Mutating a minibinder against a TsaA-like domain-containing protein

The target is a TsaA-like domain-containing protein from Desulfurococcales.

Target sequence: MNFVCNAIGYVRRREELRAVKGKEEVFREGDELRSKEATIELLKEYCDGLDGIERGSLIWVIWYAHLSKDKPIKVHPFHDERFPEVGVFATRSPARPNPIGLSLCYVIDKVDCCLKVLGLDAVDSTPVLDIKLYSGGLDDPRELLKLVRRK

Starting binder sequence: GLEELLEKVIEMIEEGAENKKIIKALKHFKKEQEKQGVTEEDLKRFFKELYVAAFQEGNKEILDAIPNVYQKVLEKIRARQ

Backbone model:
């Protein structure tokens, strides 16, 4: 079964992601990108979807690694052959069957149809598929871990 | 055994032990595997489990250490054959 998703917006950066020390280093250098400001620019028809998201919000950003062409089931973590291969679902590699990325971001400003965020490790011009508000009740693992301990 | 050492290292990561203690335990694993004739498959399994534990806990220092330790031990195993 196939699906069609449309980008709701795009990542904008003052500085493009570069292949720092080769492609393998990009995934490890994500902390540098996560600490730098990025803008999520929504298409106008989706702009009203930001109502309720403000400065100080925590959001999940779901994005598509449109530049990733390989669709492996096993990968070397961080695209680094000095790691043993693991199943792709045990990683955050964008090289996967459906190259969907997932970043927890902090909203530092909201202007028009744009969010300025920290924590986003997607490169400039990356299409954004969805945004969800972080929920401590849904996303904090401590409640789930209580279920494991109760047993 | 080496399996027990792996379990101990993973527990240390999950309990938030100091990274230098974890790295010291990894160096002990490297030394011990040289004595016991660990296969490449055993090494891959050990470092896969180590990667998963460190990644889940967000232990960047241990993640950064894995490639060098894994490759050095792998090279020694291959040189013995």
């Amino acid at each position: 079964m196939n699906f069609v998703c449309n980008a709701i917006g795009y990542v904008r950066r003052r500085e493009e992601l570069r292949a720092v020390k080769g492609k393998e280093e990009v995934f490890r250098e994500g902390d540098e990108l996560r600490s730098k400001e990025a803008t999520i620019e929504l298409l106008k028809e989706y702009c009203d979807g930001l109502d309720g998201i403000e400065r100080g919000s925590l959001i999940w950003v779901i994005w598509y690694a449109h530049l990733s062409k390989d669709k492996p089931i096993k990968v070397h973590p961080f695209h680094d052959e000095r790691f043993p291969e693991v199943g792709v679902f045990a990683t955050r590699s964008p090289a996967r069957p459906n190259p969907i990325g997932l970043s927890l971001c902090y909203v530092i400003d909201k202007v028009d149809c744009c969010l300025k965020v920290l924590g986003l490790d997607a490169v400039d011009s990356t299409p954004v598929l969805d945004i969800k508000l972080y929920s401590g009740g849904l996303d904090d693992p401590r409640e789930l871990l209580k279920l494991v301990r109760r047993k | 055994g080496l399996e027990e050492l792996l379990e101990k290292v993973i527990e240390m990561i999950e309990e938030g032990a100091e990274n230098k203690k974890i790295i010291k335990a990894l160096k002990h694993f490297k030394k011990e595997q040289e004595k016991q004739g660990v296969t490449e498959e055993d090494l891959k399994r050990f470092f896969k489990e180590l990667y998963v534990a460190a990644f889940q806990e967000g232990n960047k220092e241990i993640l950064d250490a894995i490639p060098n330790v894994y490759q050095k031990v792998l090279e020694k195993i291959r040189a013995r054959q």

All structures and effects described here come from computational predictions of the binding interface, not from measurement.

Q: How would p.Phe47Lys + p.Leu63Lys in the starting binder change its interaction with the target?

A: It is predicted to weaken it greatly. Phe47, in the binder's third helix, rests on target Pro84, while Leu63, in the fourth, grazes target Phe78 and Phe83. The mutant cannot be placed reliably, perhaps because charged side chains suit this nonpolar patch poorly.

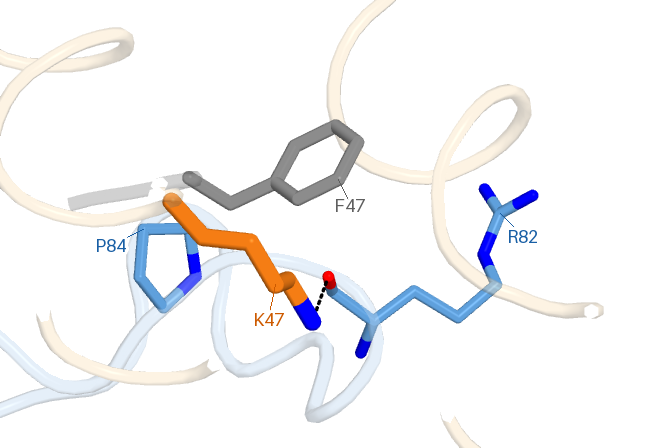
Binder p.Phe47Lys near target Arg82 and Pro84, with the old side chain gray, the new one orange and target residues blue. Here and below, any dashes link polar atoms that lie close in one sampled model; the text goes by what most predictions agree on, which may be fewer bonds.

Q: Would the p.Lys44Ile + p.Tyr70Met mutant bind more weakly than the best design so far, still the starting one, or more strongly?

A: More weakly, the prediction says. Ile44 keeps the lysine's contact with target Pro84, but Met70 gives up the tyrosine's hold on target Arg82, Phe83 and Pro84. A new salt bridge from binder Asp64 to target Arg82 apparently does not compensate.

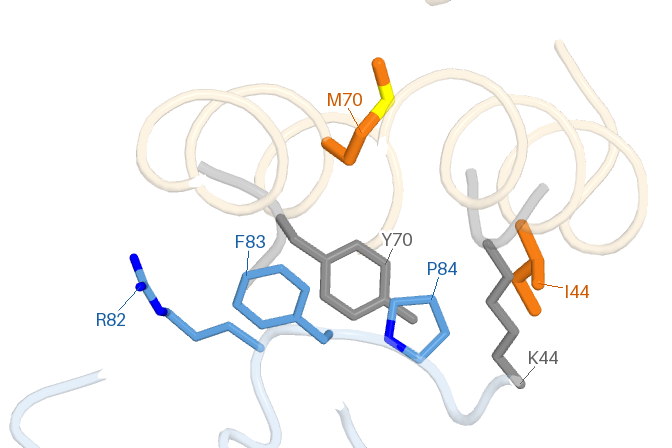
Binder p.Lys44Ile + p.Tyr70Met near target Arg82, Phe83 and Pro84.

Q: What would you expect from p.Lys48Asp + p.Tyr70Ala?

A: Expect much weaker binding, with no dependable placement on the target. Lys48 lays its long carbon chain against target Pro84 and Val86. Aspartate is short and may be repelled by target Glu85, while alanine removes the ring at binder position 70. Either could be responsible.

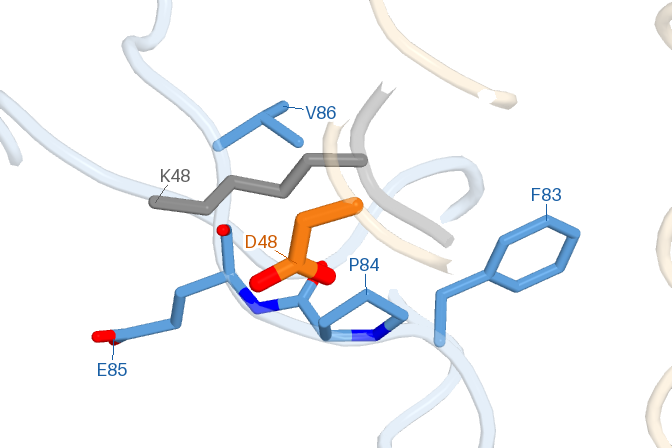
Binder p.Lys48Asp, overlaid on the earlier pose, near target Pro84, Glu85 and Val86.

Q: If you tried p.Lys44Glu + p.Tyr51Trp, what outcome would you anticipate?

A: A decline in predicted binding. Glu44 still meets target Pro84. Tyr51, in the binder's third helix, touches target Pro77, Phe78, Phe83, Val86 and Thr91 and hydrogen-bonds to the backbone of Ala90. Tryptophan loses that bond along with Phe83 and Thr91, suggesting that a bulkier ring without the hydroxyl fits less well.

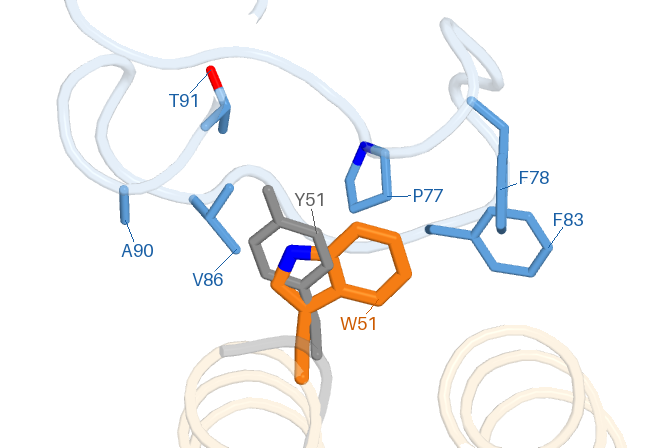
Binder p.Tyr51Trp among target Pro77, Phe78, Phe83, Val86, Ala90 and Thr91.

Q: What would p.Lys48Arg + p.Tyr51Pro do to binding strength, if anything?

A: Weaken it severely, in the model, which finds no trustworthy bound arrangement. Arginine preserves the lysine's charge and long chain. Proline is the likelier cause, since it removes the binder's central ring and tends to disrupt helices.

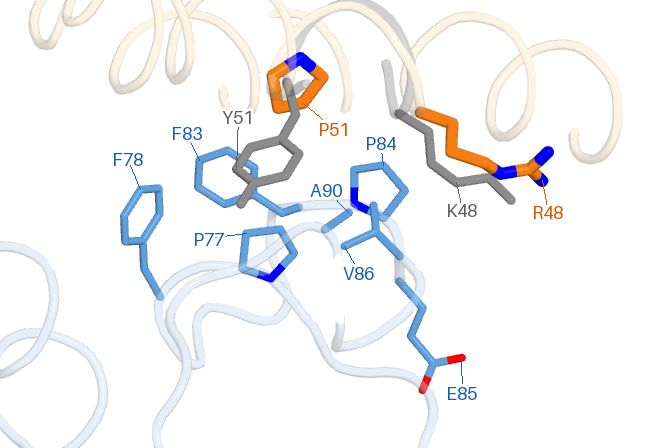
Binder p.Lys48Arg + p.Tyr51Pro, overlaid on the earlier pose, near target Phe78, Pro84 and Val86.

Q: Does p.Tyr51Arg + p.Ile66Val improve complementarity with the target?

A: No, predicted binding worsens sharply. Arg51 keeps target Pro77 and the Ala90 hydrogen bond and adds a salt bridge to target Glu24, but leaves Phe78, Phe83, Val86 and Thr91. The shorter Val66 loses the isoleucine's contact with target Phe83, and the binder shifts. A charge pair seems a poor trade for this packing.

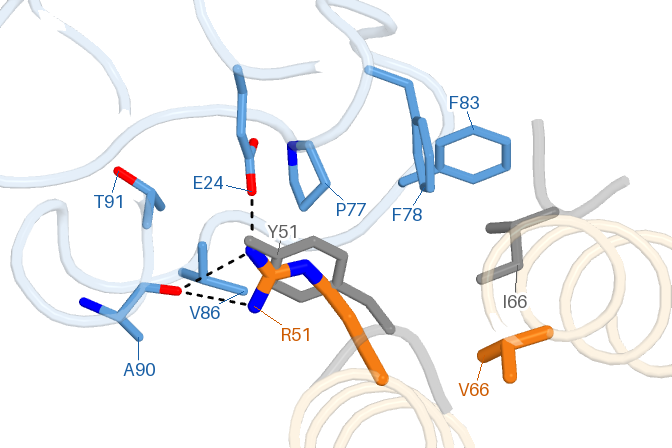
Binder p.Tyr51Arg + p.Ile66Val near target Glu24, Pro77, Phe83 and Ala90.

Q: How would p.Tyr51Arg + p.Phe55Ser change the interaction?

A: It is predicted to weaken it. Arg51 again bonds to the backbone of target Ala90 but covers only Pro77 and Phe78. One helical turn along, Phe55 lies against target Phe78 and Arg92, contacts that the small serine loses. The hydrogen bond alone appears insufficient.

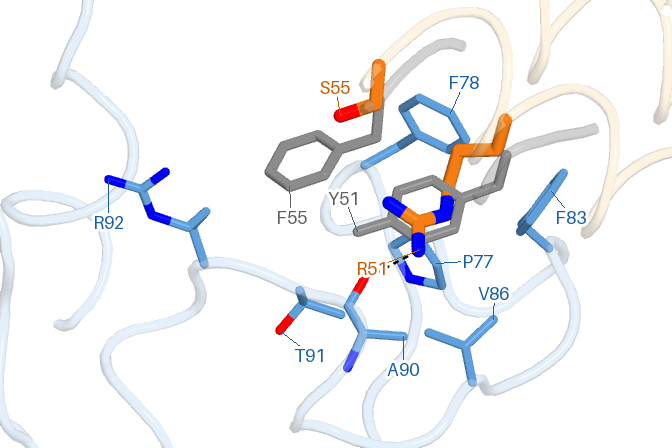
Binder p.Tyr51Arg + p.Phe55Ser near target Pro77, Phe78, Ala90 and Arg92.

Q: Would the p.Phe55Tyr + p.Tyr70Leu mutant bind more weakly or more strongly?

A: Probably neither: predicted binding is roughly equal, and the starting design stays. Tyr55 preserves the ring against target Phe78 and Arg92. Leu70 retains target Pro84 but not Arg82 or Phe83, so the contacts suggest a cost that the outcome does not show.

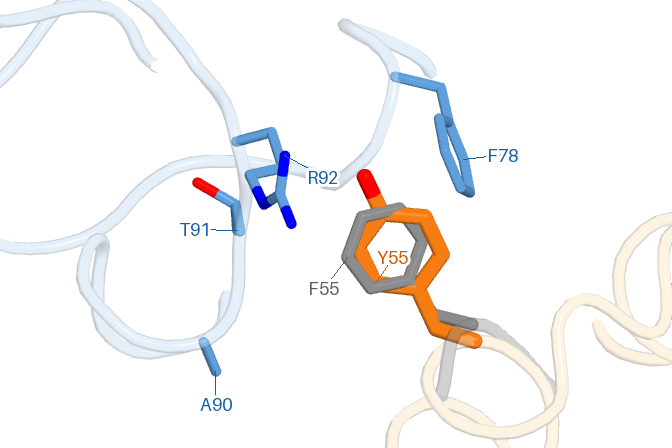
Binder p.Phe55Tyr near target Phe78 and Arg92.

Q: What would you expect from p.Lys48Ala + p.Asn68Asp?

A: Expect roughly unchanged binding, so neither mutation is kept. Ala48 only brushes target Pro84, Glu85 and Val86, and Asp68 loses the asparagine's hydrogen bond to target Arg82. Binder Tyr51 also drops its bond to target Ala90. These interactions seem dispensable here.

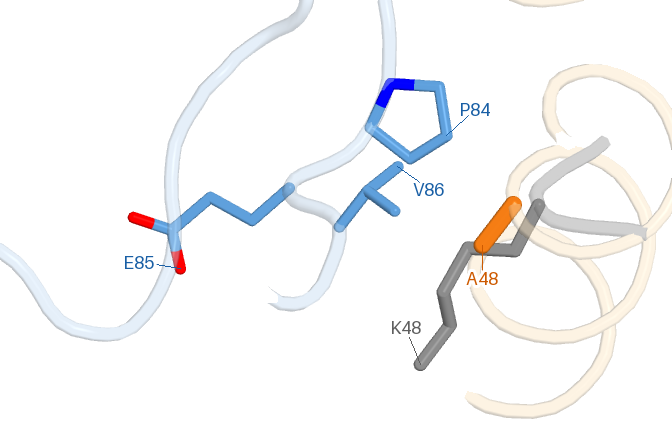
Binder p.Lys48Ala near target Pro84, Glu85 and Val86.

Q: If you tried p.Phe55His + p.Leu63Glu, what would you anticipate?

A: A steep decline in predicted binding. His55 loses target Phe78 and only skims Arg92, while Glu63 brings a charge against Phe78. Binder Tyr51 also lets go of target Ala90 and Thr91. Surrounding the target's Phe78 with polar groups is a plausible cause.

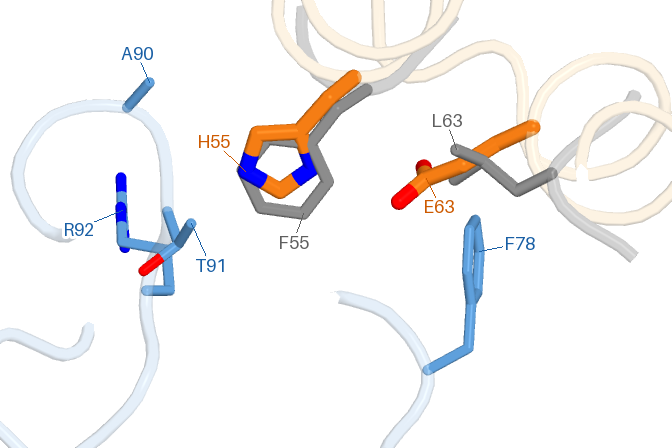
Binder p.Phe55His + p.Leu63Glu near target Phe78, Ala90, Thr91 and Arg92.

Q: What would p.Glu57Met + p.Gln71Ser do to binding strength, if anything?

A: Strengthen it, by prediction, and this mutant becomes the best design so far. Binder position 57 makes no lasting target contact with either side chain, and Ser71, in the fourth helix, touches target Arg82 as glutamine did. The contacts do not explain the gain.

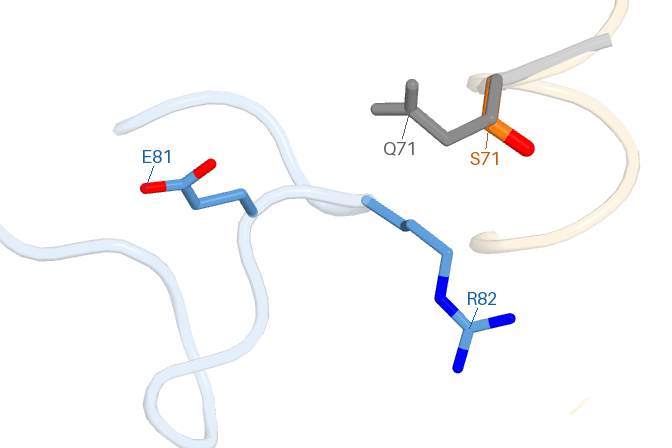
Binder p.Gln71Ser near target Glu81 and Arg82.

Q: With Met57 and Ser71 carried forward, does p.Phe47Met + p.Val52Ile improve complementarity?

A: No, predicted binding is about the same, and the pair is set aside. Met47 meets target Pro84 as phenylalanine does, suggesting that no ring is needed there. Ile52 loses only the valine's faint contact with target Ala90.

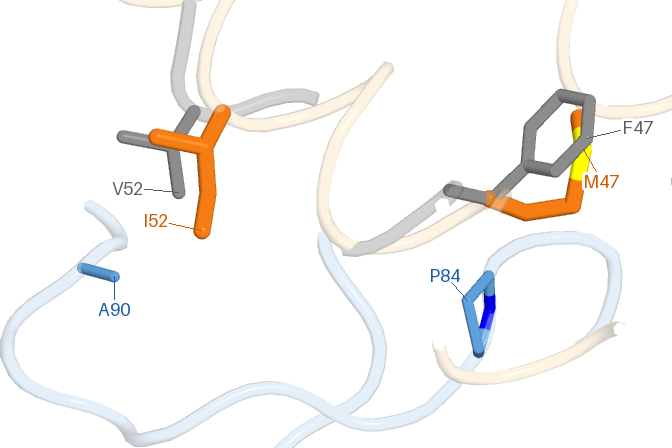
Binder p.Phe47Met + p.Val52Ile near target Pro84 and Ala90.

Q: How would p.Lys48Arg + p.Pro67Gly change the interaction?

A: It is predicted to weaken it. Pro67, in the binder's fourth helix, sits against target Arg82 and Phe83, which glycine scarcely reaches. Arg48 loses the lysine's contact with target Val86, and binder Tyr51 slips off target Phe78, Phe83 and Val86. The proline ring may help seat the whole interface.

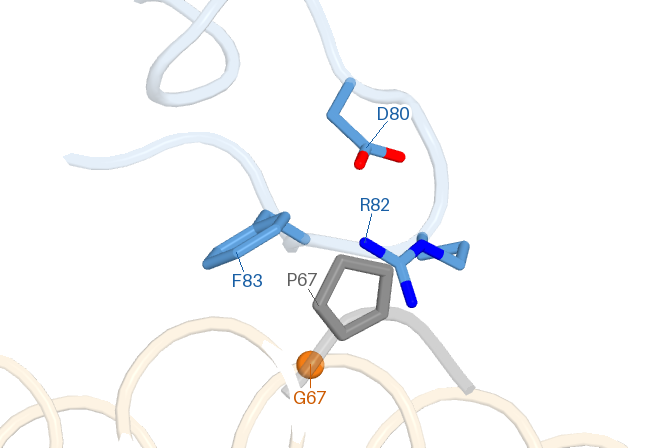
Binder p.Pro67Gly near target Asp80, Arg82 and Phe83.

Q: Would the p.Phe47Gly + p.Lys48Arg mutant bind more weakly or more strongly?

A: More strongly, the prediction says, making it the best design so far. Gly47 nearly relinquishes target Pro84, but Arg48 spreads across Pro84, Glu85 and Val86, where lysine now touches only Val86. Removing the ring may let the long arginine settle along this loop. Arg48 also appears in weaker mutants, so the credit belongs to the pair.

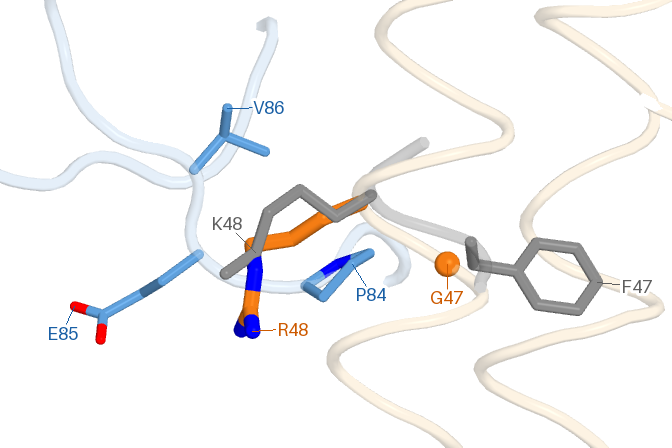
Binder p.Phe47Gly + p.Lys48Arg near target Pro84, Glu85 and Val86.

Q: With Gly47 and Arg48 also carried forward, what would you expect from p.Lys60Arg + p.Lys72Glu?

A: Expect roughly unchanged binding, so neither is adopted. Binder Lys60 sits near the like-charged target Arg28. Arg60 forms a salt bridge with target Asp31 but approaches target Arg34, and these effects may cancel. Binder position 72 stays clear of the target.

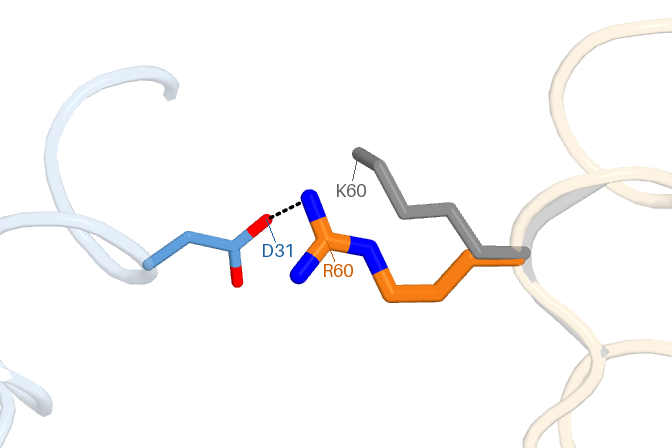
Binder p.Lys60Arg near target Asp31.

Q: If you tried p.Phe55Trp + p.Tyr70Phe, what would you anticipate?

A: A decline in predicted binding. Trp55 keeps target Phe78 and Arg92, and Phe70 keeps target Arg82, Phe83 and Pro84, yet binder Tyr51 loses Phe78. The larger tryptophan may crowd it, though the missing hydroxyl at position 70 could also matter.

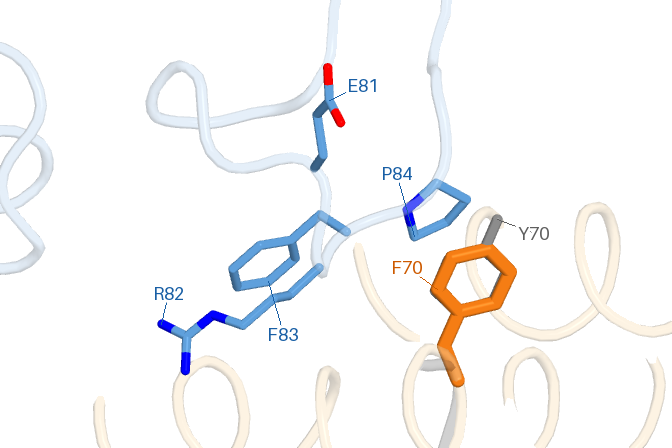
Binder p.Tyr70Phe near target Arg82, Phe83 and Pro84.

Q: What would p.Arg48Ile + p.Ser71Asp do to binding strength, if anything?

A: Weaken it greatly, in the model, leaving the binder's position uncertain. Branched isoleucine may not follow target Pro84, Glu85 and Val86 as arginine does. Asp71 could pair with target Arg82, which the serine touches, but would also lie near the acidic Glu81. The two effects cannot be separated.

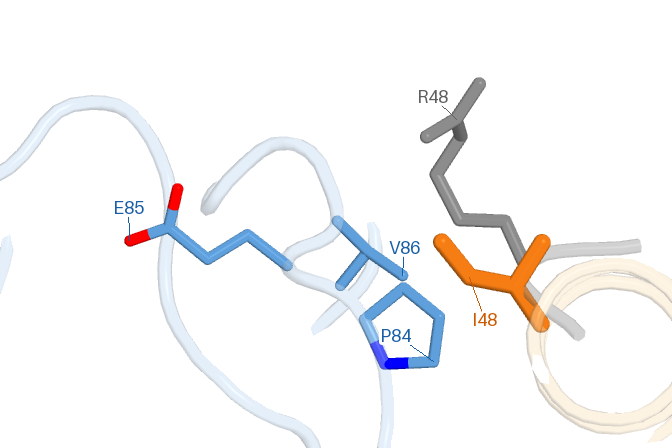
Binder p.Arg48Ile near target Pro84, Glu85 and Val86.

The best design overall carries p.Phe47Gly + p.Lys48Arg + p.Glu57Met + p.Gln71Ser. It is predicted to bind far better than the starting design, with a confidently modelled interface.

Final binder sequence: GLEELLEKVIEMIEEGAENKKIIKALKHFKKEQEKQGVTEEDLKRFGRELYVAAFQMGNKEILDAIPNVYSKVLEKIRARQ

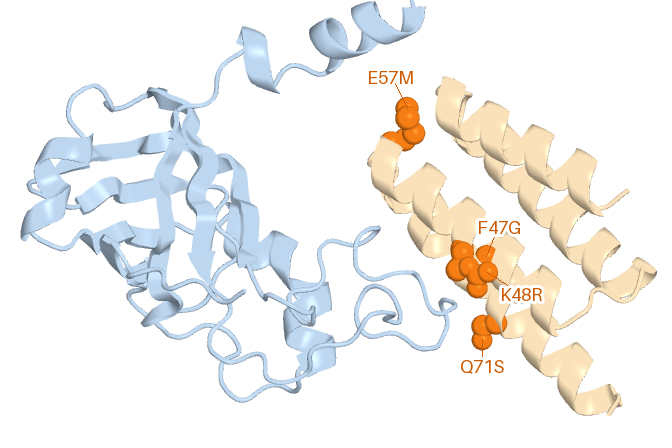
The final complex, with the target pale blue, the binder pale orange and side chains that differ from the start as orange spheres.

The predictions favor a binder that covers the target's loop residues from Pro77 to Arg92 with closely fitting rings and carbon chains. Binder Tyr51 is central, touching target Pro77, Phe78, Phe83, Val86 and Thr91, and every mutant replacing it fares worse. Binder position 55 suits phenylalanine, or apparently tyrosine, against target Phe78 and Arg92. Binder Ile66, Pro67 and Tyr70 enclose target Phe83, with the latter two also meeting Arg82.

At the edges, the predictions favor binder Arg48 paired with Gly47 along target Pro84 to Val86, and Ser71 beside target Arg82, together with Met57 away from the interface. Binder Asp64 forms a salt bridge with target Arg28, but new salt bridges do not reliably bring gains.

Because the mutations come in pairs, the warnings are inferences. Avoid charges at binder positions 47 and 63, aspartate or isoleucine at 48, serine, histidine or tryptophan at 55, and shrinking the side chains at 66, 67 and 70, although leucine at 70 is tolerated alongside Tyr55.